# Antibody mutants against S-adenosylmethionine decarboxylase proenzyme

The target, S-adenosylmethionine decarboxylase proenzyme: MKSLGRHIIAEFYDCNKEILDNVEAIEKSMKEAAYETGATLVNSSFHRFLPYGVSGVVVISESHLTIHTWPEYGYAAVDLFTCGDDVDPWKAFSYLKKILKSQRVHVVEHLRGKYDEIGIPENSPHKMEV

The starting antibody Fv, numbered sequentially along each chain: VH: QVQLQESGPGLVKPSETLSLTCTVSGFSKKNPYVHWVRQAPGKGLEWLGVIPIPDLDLYNTPFTSRLTISVDTSKNQFSLKLSSVTAADTAVYYCARQDGLALEHWGQGTLVTVSS VL: EIVLTQSPDFQSVTPKEKVTITCRASQSVYDYLHWYQQKPDQSPKLLIKHASDLESGIPSRFSGSGSGTDFTLTINSLEAEDAATYYCQQGYAVSRTFGQGTKLEIK

A model of the two together, with the target as the first chain:
Amino acid sequence: MKSLGRHIIAEFYDCNKEILDNVEAIEKSMKEAAYETGATLVNSSFHRFLPYGVSGVVVISESHLTIHTWPEYGYAAVDLFTCGDDVDPWKAFSYLKKILKSQRVHVVEHLRGKYDEIGIPENSPHKMEV
Amino acid sequence: QVQLQESGPGLVKPSETLSLTCTVSGFSKKNPYVHWVRQAPGKGLEWLGVIPIPDLDLYNTPFTSRLTISVDTSKNQFSLKLSSVTAADTAVYYCARQDGLALEHWGQGTLVTVSS
Amino acid sequence: EIVLTQSPDFQSVTPKEKVTITCRASQSVYDYLHWYQQKPDQSPKLLIKHASDLESGIPSRFSGSGSGTDFTLTINSLEAEDAATYYCQQGYAVSRTFGQGTKLEIK
């Protein structure tokens, strides 16, 4: 099945609570995770919430990588949307698992912009699955 | 066309490490997804893991401590290592390529017998 | 882990009959449910992807339906060459799981 992009959604459990509440550490880690995918960084934005938590986005040339943390539960929600075959999302998630000290990660994937649902001809020159 | 071929020893002794290689041809993606699946004689299909996913809960849970999956991109070779094998690890081992979310392309499989 | 339960485990069938195989997921897998056919001593072969999308080269007598947790594979007029084991497989979680299989034999 051909699609415009892939949306990979990860649950990070049992993370280090101090790291999850540190906006500077989260921003640095997310930018490094983006570099690990092979993508080009375009922009980023990070916000610290009171009393706990960080939300942030890294925009990459192929799409984006986002995070929202719940330090009180040792949990982080991370997702990566990508349109390119040259981006390796697993390097980002493996890096983040290490840095956040998460002990368990669960990952799911959605196809976004399925060609037949949005009316793109199957032999489009910009993307082919086979 | 995508083609996959499994190779490795057909016989492994108990407590040793089972080591297999999958050679993939006809693909052009920088980051190919290759899965390992096994089937014990007379039994169903059992998913083992997908490359390249070290240190994530993306191996089948019973295998987390024994399984290593790796890739040599210079040779287009995908490797599986399963340590501390027992007779329960006797199976046909397949590699399969994911092009979407399904396993579209399968190798022919290789039988590994764990026996003294 | 997402558990897939197929029914029946085994069915002896007569050519030309309609055959229905079900797969139930322990949680929603949306439409990321795939069906495979495996003949004796052969590799599995993809039949249907994304619940209902027939793979290229597969006969039109095969069809799939369902979403969420309940899925069905149908063979509308069984042929002798359809004697095989059929597996459902979820592709929603990256950690894939298969159903236990349904073996069809010809009477």
């Amino acid at each position: 099945m051909k699609s415009l992009g892939r949306h990979i959604i990860a649950e990070f459990y049992d993370c280090n609570k101090e790291i999850l509440d540190n906006v500077e550490a989260i921003e640095k880690s997310m930018k490094e995770a983006a570099y690990e995918t092979g993508a080009t960084l375009v922009n980023s934005s990070f916000h610290r919430f009171l009393p706990y938590g960080v939300s942030g986005v890294v925009v990459i040339s192929e799409s984006h990588l986002t995070i929202h943390t719940w330090p009180e539960y040792g949990y982080a929600a991370v997702d990566l949307f990508t349109c390119g075959d040259d981006v390796d999302p697993w390097k980002a998630f493996s890096y983040l698992k290490k840095i956040l000290k998460s002990q368990r990660v669960h990952v799911v994937e959605h196809l976004r912009g399925k060609y037949d649902e949005i009316g793109i001809p199957e032999n489009s020159p910009h993307k082919m699955e086979v | 066309q995508v083609q996959l071929q499994e190779s490795g020893p057909g016989l492994v002794k108990p407590s040793e490490t089972l080591s297999l290689t999958c050679t993939v041809s006809g693909f052009s993606k920088k980051n190919p997804y290759v899965h390992w699946v096994r089937q014990a004689p007379g039994k169903g299909l059992e998913w083992l893991g997908v490359i390249p996913i070290p240190d994530l809960d993306l191996y089948n849970t019973p295998f987390t401590s024994r399984l290593t999956i790796s890739v040599d991109t210079s040779k287009n070779q995908f490797s599986l290592k399963l340590s501390s094998v027992t007779a329960a690890d006797t199976a046909v081992y397949y590699c399969a390529r994911q092009d979407g979310l399904a396993l579209e392309h399968w190798g022919q499989g290789t039988l590994v017998t764990v026996s003294s | 882990e997402i558990v897939l339960t197929q029914s029946p485990d085994f069915q002896s069938v007569t050519p030309k009959e309609k055959v229905t195989i079900t797969c139930r997921a322990s949680q929603s897998v949306y439409d990321y449910l795939h069906w495979y056919q495996q003949k004796p001593d052969q590799s599995p072969k993809l039949l249907i992807k994304h619940a209902s999308d027939l793979e290229s080269g597969i006969p039109s007598r095969f069809s799939g339906s369902g979403s969420g947790t309940d899925f069905t594979l149908t063979i509308n007029s069984l042929e002798a060459e359809d004697a095989a084991t059929y597996y459902c497989q979820q592709g929603y979680a990256v950690s894939r799981t298969f159903g236990q299989g349904t073996k069809l034999e010809i009477k």

Structures and outcomes were computed rather than measured, with each effect reflecting how a predictive model rated the interface.

## 1. Heavy K29N

Heavy K29N was predicted to be neutral relative to the starting design, which remained the baseline. Neither lysine nor asparagine at this CDR-H1 position touched the target consistently, so the charge probably mattered little.

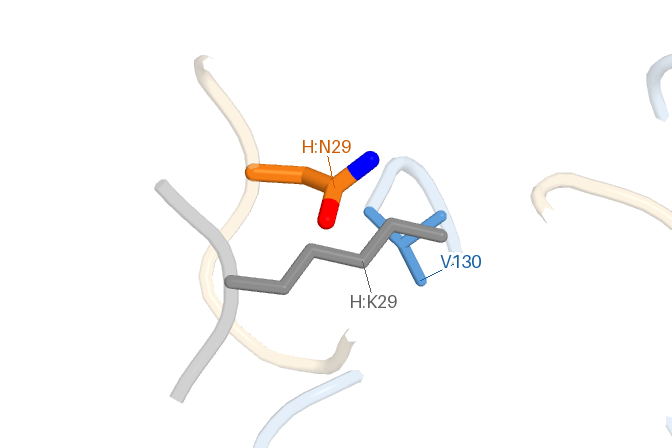
Heavy K29N and target Val130, with the old binder laid onto the new pose (old side chain gray, new orange, target blue). Dashes in these pictures mark polar contacts in a single prediction; only those that persist from model to model count as bonds in the text.

## 2. Heavy L58W + light V94W

With heavy L58W + light V94W, computed binding went down sharply. Heavy Leu58 in CDR-H2 had grazed target Val107, while light Val94 in CDR-L3 had packed against target Trp90 and Val107 and shared a backbone hydrogen bond with the latter. The mutant could not be placed reliably, perhaps because one or both tryptophans were too bulky.

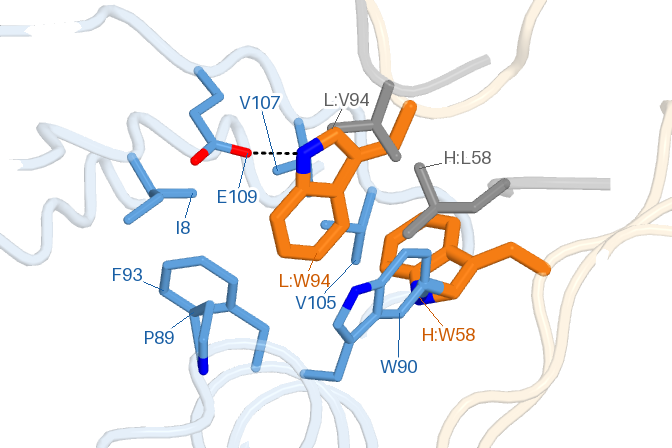
Heavy L58W + light V94W with target Ile8, Pro89, Trp90, Phe93, Val105, Val107 and Glu109.

## 3. Heavy K30G + heavy Y33I + light Y30S

Heavy K30G + heavy Y33I + light Y30S was predicted to be strongly deleterious, leaving the binding orientation uncertain. Heavy Tyr33 in CDR-H1 had packed against and hydrogen-bonded to target Arg6 and Trp90. Light Tyr30 had rested on target His110, and heavy Lys30 had only brushed target Asp86. Losing either aromatic ring could have been responsible.

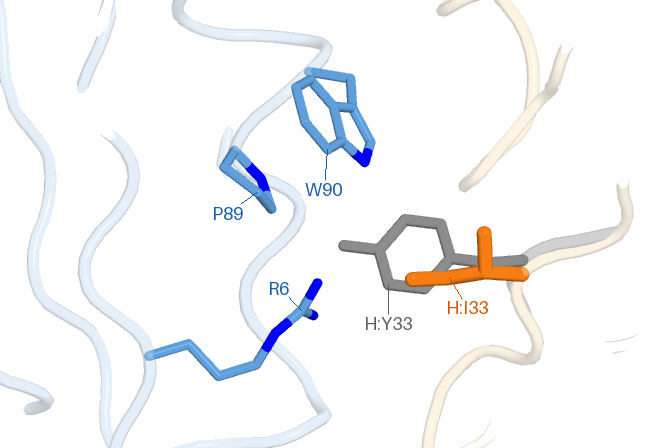
Heavy Y33I laid onto the earlier pose, with target Arg6, Pro89 and Trp90.

## 4. Light Y92L

The modelled interaction got stronger with light Y92L, which became the baseline. Like the tyrosine, this CDR-L3 leucine lay against target Val108 and His110 and made a backbone hydrogen bond with target Glu109. A smaller hydrophobic side chain may have fitted this strand better, but the unchanged contacts did not explain the gain.

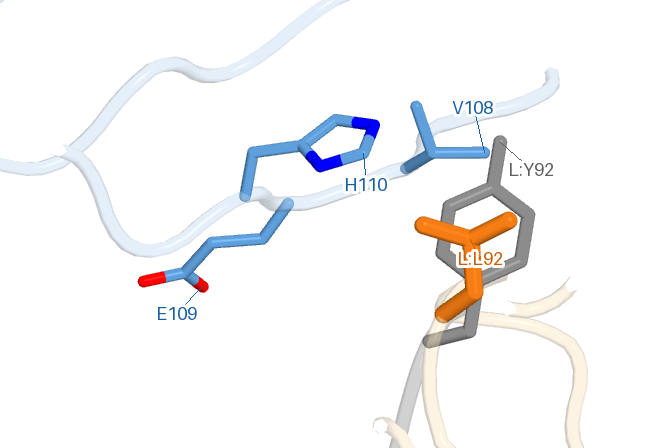
Light Y92L beside target Val108, Glu109 and His110.

## 5. Light Y30I

Computed binding went down with light Y30I. This CDR-L1 position still touched target His110, and heavy Leu56 gained contact with target Lys97. A flat aromatic ring may have suited the histidine better than a branched side chain did.

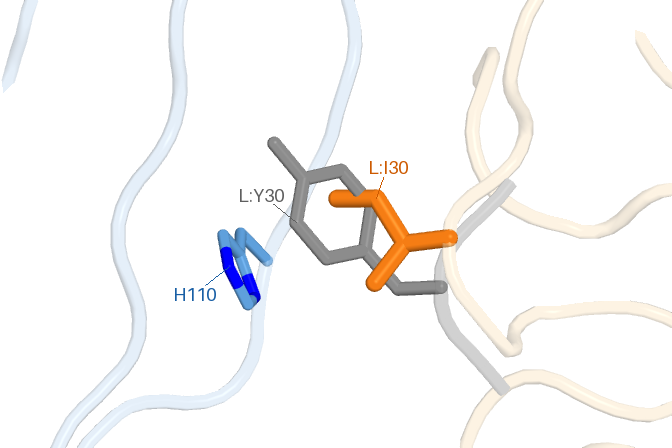
Light Y30I beside target His110.

## 6. Heavy Y33D + heavy L101A + light A93L

Heavy Y33D + heavy L101A + light A93L made the modelled interaction much weaker, and no dependable pose emerged. Aspartate removed the heavy Tyr33 ring from target Trp90, and alanine shortened the CDR-H3 leucine that had covered target Glu109 and Leu111. Light Ala93 had skimmed target His106, Val107 and Val108, where leucine might have been crowded. These effects could not be separated.

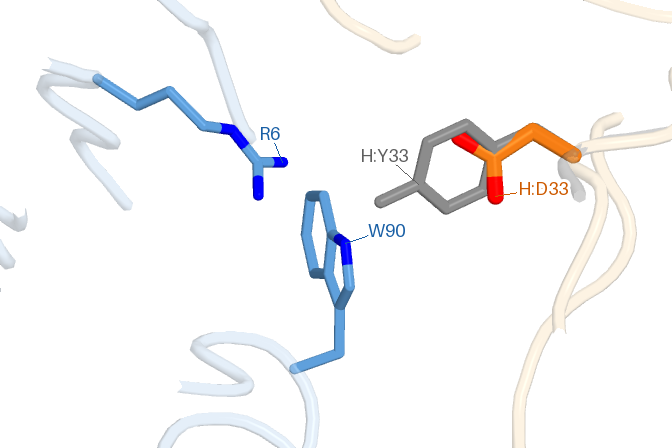
Heavy Y33D laid onto the earlier pose, with target Arg6 and Trp90.

## 7. Light L92Q + light S95P

Light L92Q + light S95P sent computed binding far down. Light Gln92 kept the contact with target Val108 and the backbone bond to Glu109, but hydrogen-bonded to target His110 instead of packing against it. Light position 95 made no lasting contact either way, and light Arg96 gained a salt bridge to target Glu109. The new polar contacts apparently did not offset poorer hydrophobic packing or a loop constrained by proline.

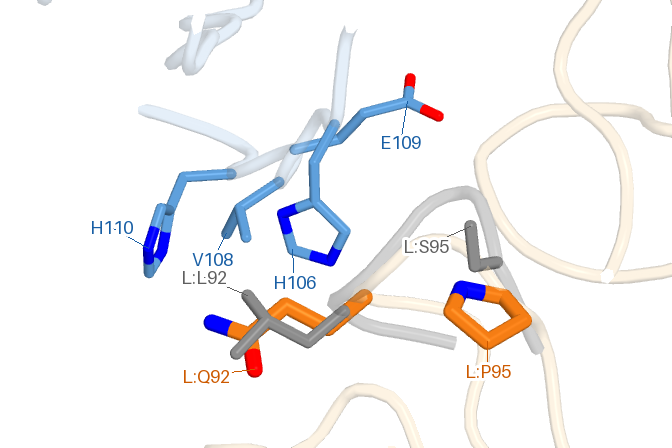
Light L92Q + light S95P with target His106, Val108, Glu109 and His110.

## 8. Heavy Y33K + light L92Y

Heavy Y33K + light L92Y was predicted to be highly deleterious and gave no trustworthy complex. It reversed the favorable change beside target Val108 and His110, and replaced the heavy Tyr33 ring with a positive charge that target Arg6 may have repelled.

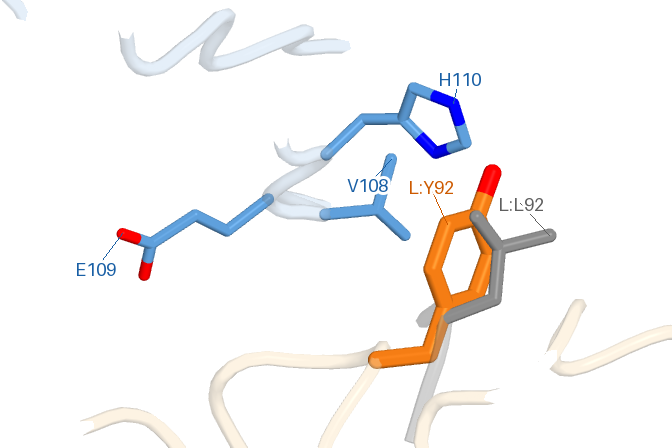
Light L92Y with target Val108, Glu109 and His110.

## 9. Heavy I53N + light L92Y + light A93L

The modelled interaction got far weaker with heavy I53N + light L92Y + light A93L, and the pose became unreliable. Heavy Ile53 in CDR-H2 had leaned on target Trp90, a role for which polar asparagine seemed poorly suited. Both light mutations added bulk along the target strand from His106 to His110 and may also have contributed.

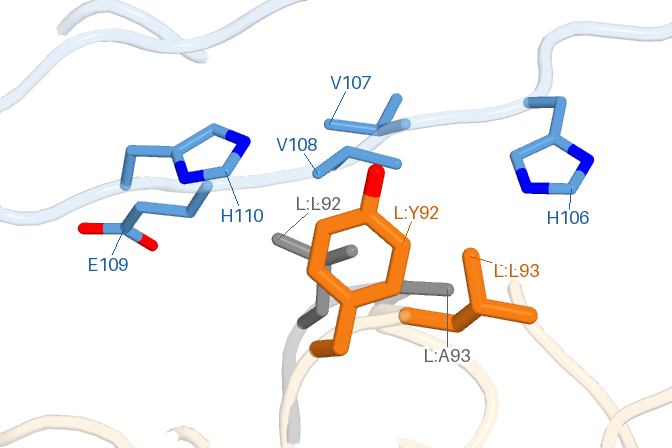
Light L92Y + light A93L with target His106 through His110.

## 10. Heavy Y33H + light Y30R + light Y32D

For heavy Y33H + light Y30R + light Y32D, computed binding went down steeply, with no convincing placement on the target. Light Tyr32 in CDR-L1 had packed against target His110 and Leu111, hydrogen-bonding to the histidine and the leucine's backbone. Replacing it together with the tyrosines facing target Trp90 and His110 probably weakened both sides of the interface.

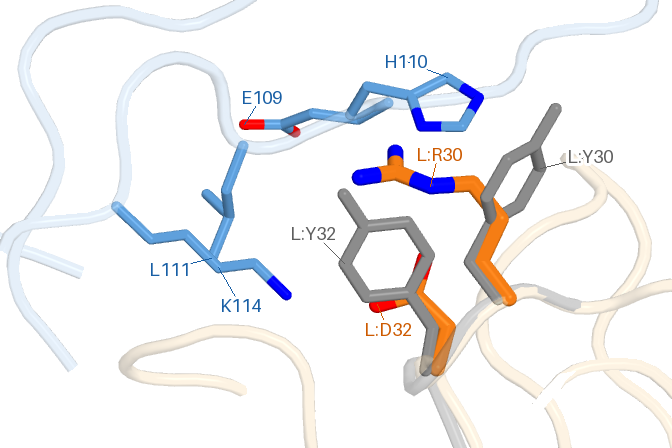
Light Y30R + light Y32D laid onto the earlier pose, with target Glu109, His110, Leu111 and Lys114.

## 11. Light A93S

Light A93S was predicted to be neutral and was not kept. Where alanine had made only glancing contact, serine hydrogen-bonded to target His106, and heavy Leu56 also reached target Lys97. The new bond may merely have replaced one with water.

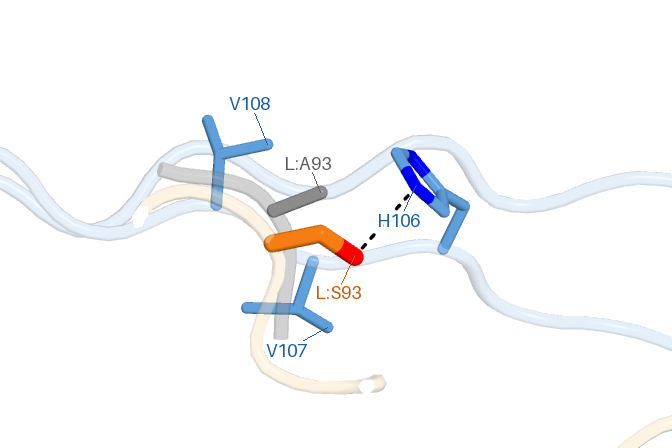
Light A93S with target His106, Val107 and Val108.

## 12. Heavy N31R + light Y32Q

Heavy N31R + light Y32Q weakened the modelled interaction. Heavy Asn31 in CDR-H1 had scarcely reached target Asp88, whereas arginine packed against target Val87 and Asp88 and bonded to the backbone of Asp85 and Asp86. Light Gln32, however, lost the tyrosine's hydrogen bonds and close packing at target His110 and Leu111. That loss plausibly outweighed the gains, which included light His50 meeting target Leu111.

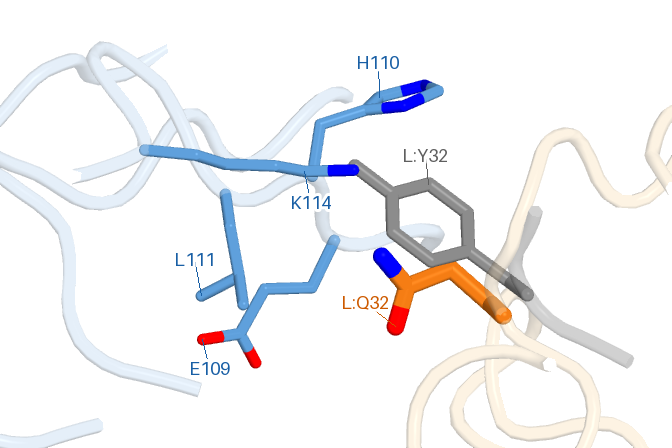
Light Y32Q with target Glu109, His110, Leu111 and Lys114.

## 13. Heavy P52L + light D53E

Computed binding went up with heavy P52L + light D53E, and both mutations joined the baseline. Heavy Pro52 in CDR-H2 had lacked steady contact in the previous baseline, whereas leucine packed against target Trp90. In CDR-L2, the longer light Glu53 settled against target Met1, which aspartate had hardly reached. Either extension could have helped. Meanwhile, heavy Asp55 gained a backbone hydrogen bond to target Ser94, and light Leu92 lost its packing against target His110.

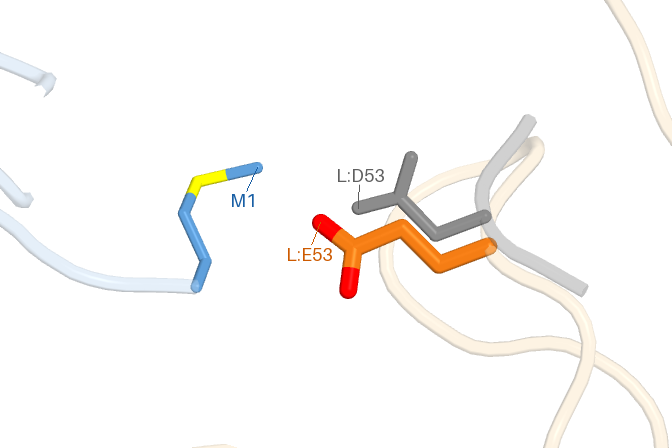
Light D53E beside target Met1.

## 14. Heavy L58T

Heavy L58T was predicted to be strongly deleterious. Leucine had only brushed target Val105 and Val107, and threonine made no consistent contact, although light Leu92 regained target His110. Such small changes did not explain so large a drop; the leucine may also have supported the shape of CDR-H2.

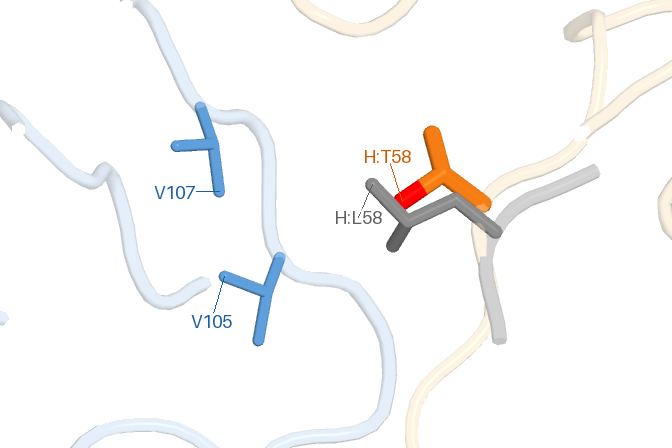
Heavy L58T with target Val105 and Val107.

## 15. Heavy Q98R + heavy D99K + light S95P

The modelled interaction got weaker with heavy Q98R + heavy D99K + light S95P. None of the original residues had steadily engaged the target. In CDR-H3, heavy Arg98 formed a salt bridge with target Glu109 but also approached target Arg6, while heavy Lys99 found no partner. Light Pro95 touched target His106. Charge repulsion or altered loop shape may have outweighed the new contacts.

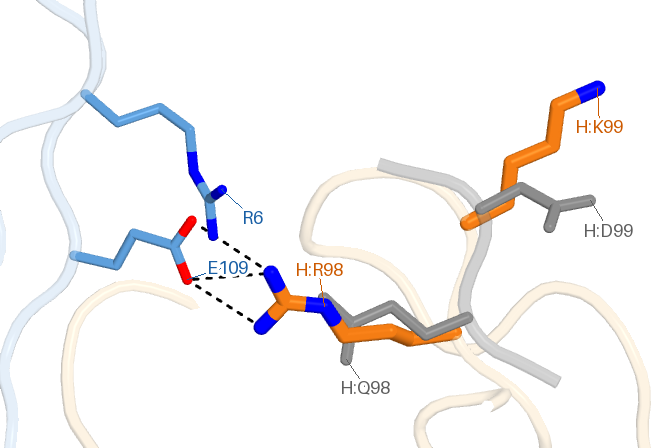
Heavy Q98R + heavy D99K with target Arg6 and Glu109.

## 16. Heavy K29L + light D31E + light H50N

Heavy K29L + light D31E + light H50N was predicted to be beneficial and became the baseline. Light Glu31 in CDR-L1 kept the aspartate's salt bridge to target Lys114 and also reached target Met1, which light Asn50 in CDR-L2 touched as histidine had. Heavy Leu29 gave up a contact that lysine had by then made with target Val130.

Elsewhere, heavy Leu56 gained packing against target Phe93, and light Val94 against target Trp90. Hydrogen bonds from heavy Tyr33 to target Trp90 and heavy Asp55 to target Ser94 disappeared. Better overall packing was a plausible cause, but no single mutation could be credited.

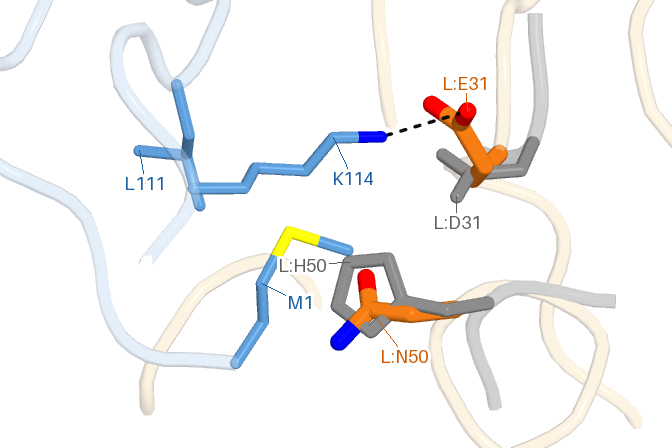
Light D31E + light H50N with target Met1, Leu111 and Lys114.

## The best design and what the target favored

Mutant 16 ranked highest, with far stronger predicted binding than the start and a confidently modelled interface. It carried heavy K29L + P52L and light D31E + H50N + D53E + Y92L.

Its sequence: VH: QVQLQESGPGLVKPSETLSLTCTVSGFSLKNPYVHWVRQAPGKGLEWLGVILIPDLDLYNTPFTSRLTISVDTSKNQFSLKLSSVTAADTAVYYCARQDGLALEHWGQGTLVTVSS VL: EIVLTQSPDFQSVTPKEKVTITCRASQSVYEYLHWYQQKPDQSPKLLIKNASELESGIPSRFSGSGSGTDFTLTINSLEAEDAATYYCQQGLAVSRTFGQGTKLEIK

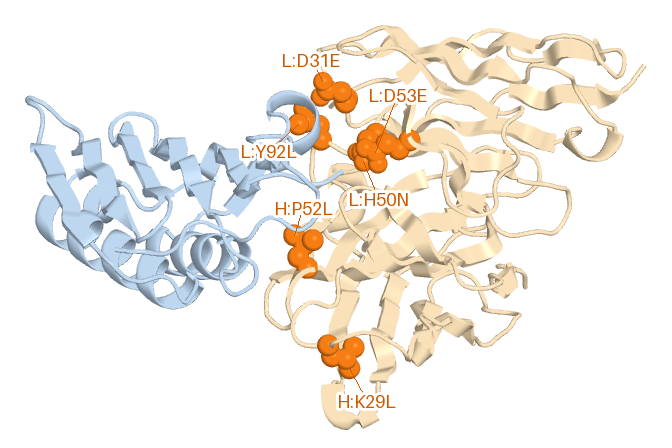
The final complex, with the target pale blue, the binder pale orange and side chains differing from the start as orange spheres.

The predictions favored aliphatic side chains at heavy positions 52, 53, 56 and 58, against the target helix bearing Trp90 and Phe93, with heavy Tyr33 hydrogen-bonded to target Arg6. Along the target strand from Val107 to Leu111, they favored medium-sized hydrophobic residues: heavy Leu101, plus light Leu92 and Val94 with their backbone hydrogen bonds. Tyrosines at light 30 and 32 suited target His110. Glutamates at light 31 and 53 reached target Met1, the first also pairing with target Lys114.

Single mutations argued against threonine at heavy 58, isoleucine at light 30 and tyrosine at light 92. Combined mutants argued, less specifically, against replacing heavy Tyr33 or light Tyr32, putting bulky residues or proline into CDR-L3, and adding positive charge near target Arg6. Extra hydrogen bonds or salt bridges did not reliably raise computed binding, so preserving aromatic and hydrophobic packing appeared the safer priority.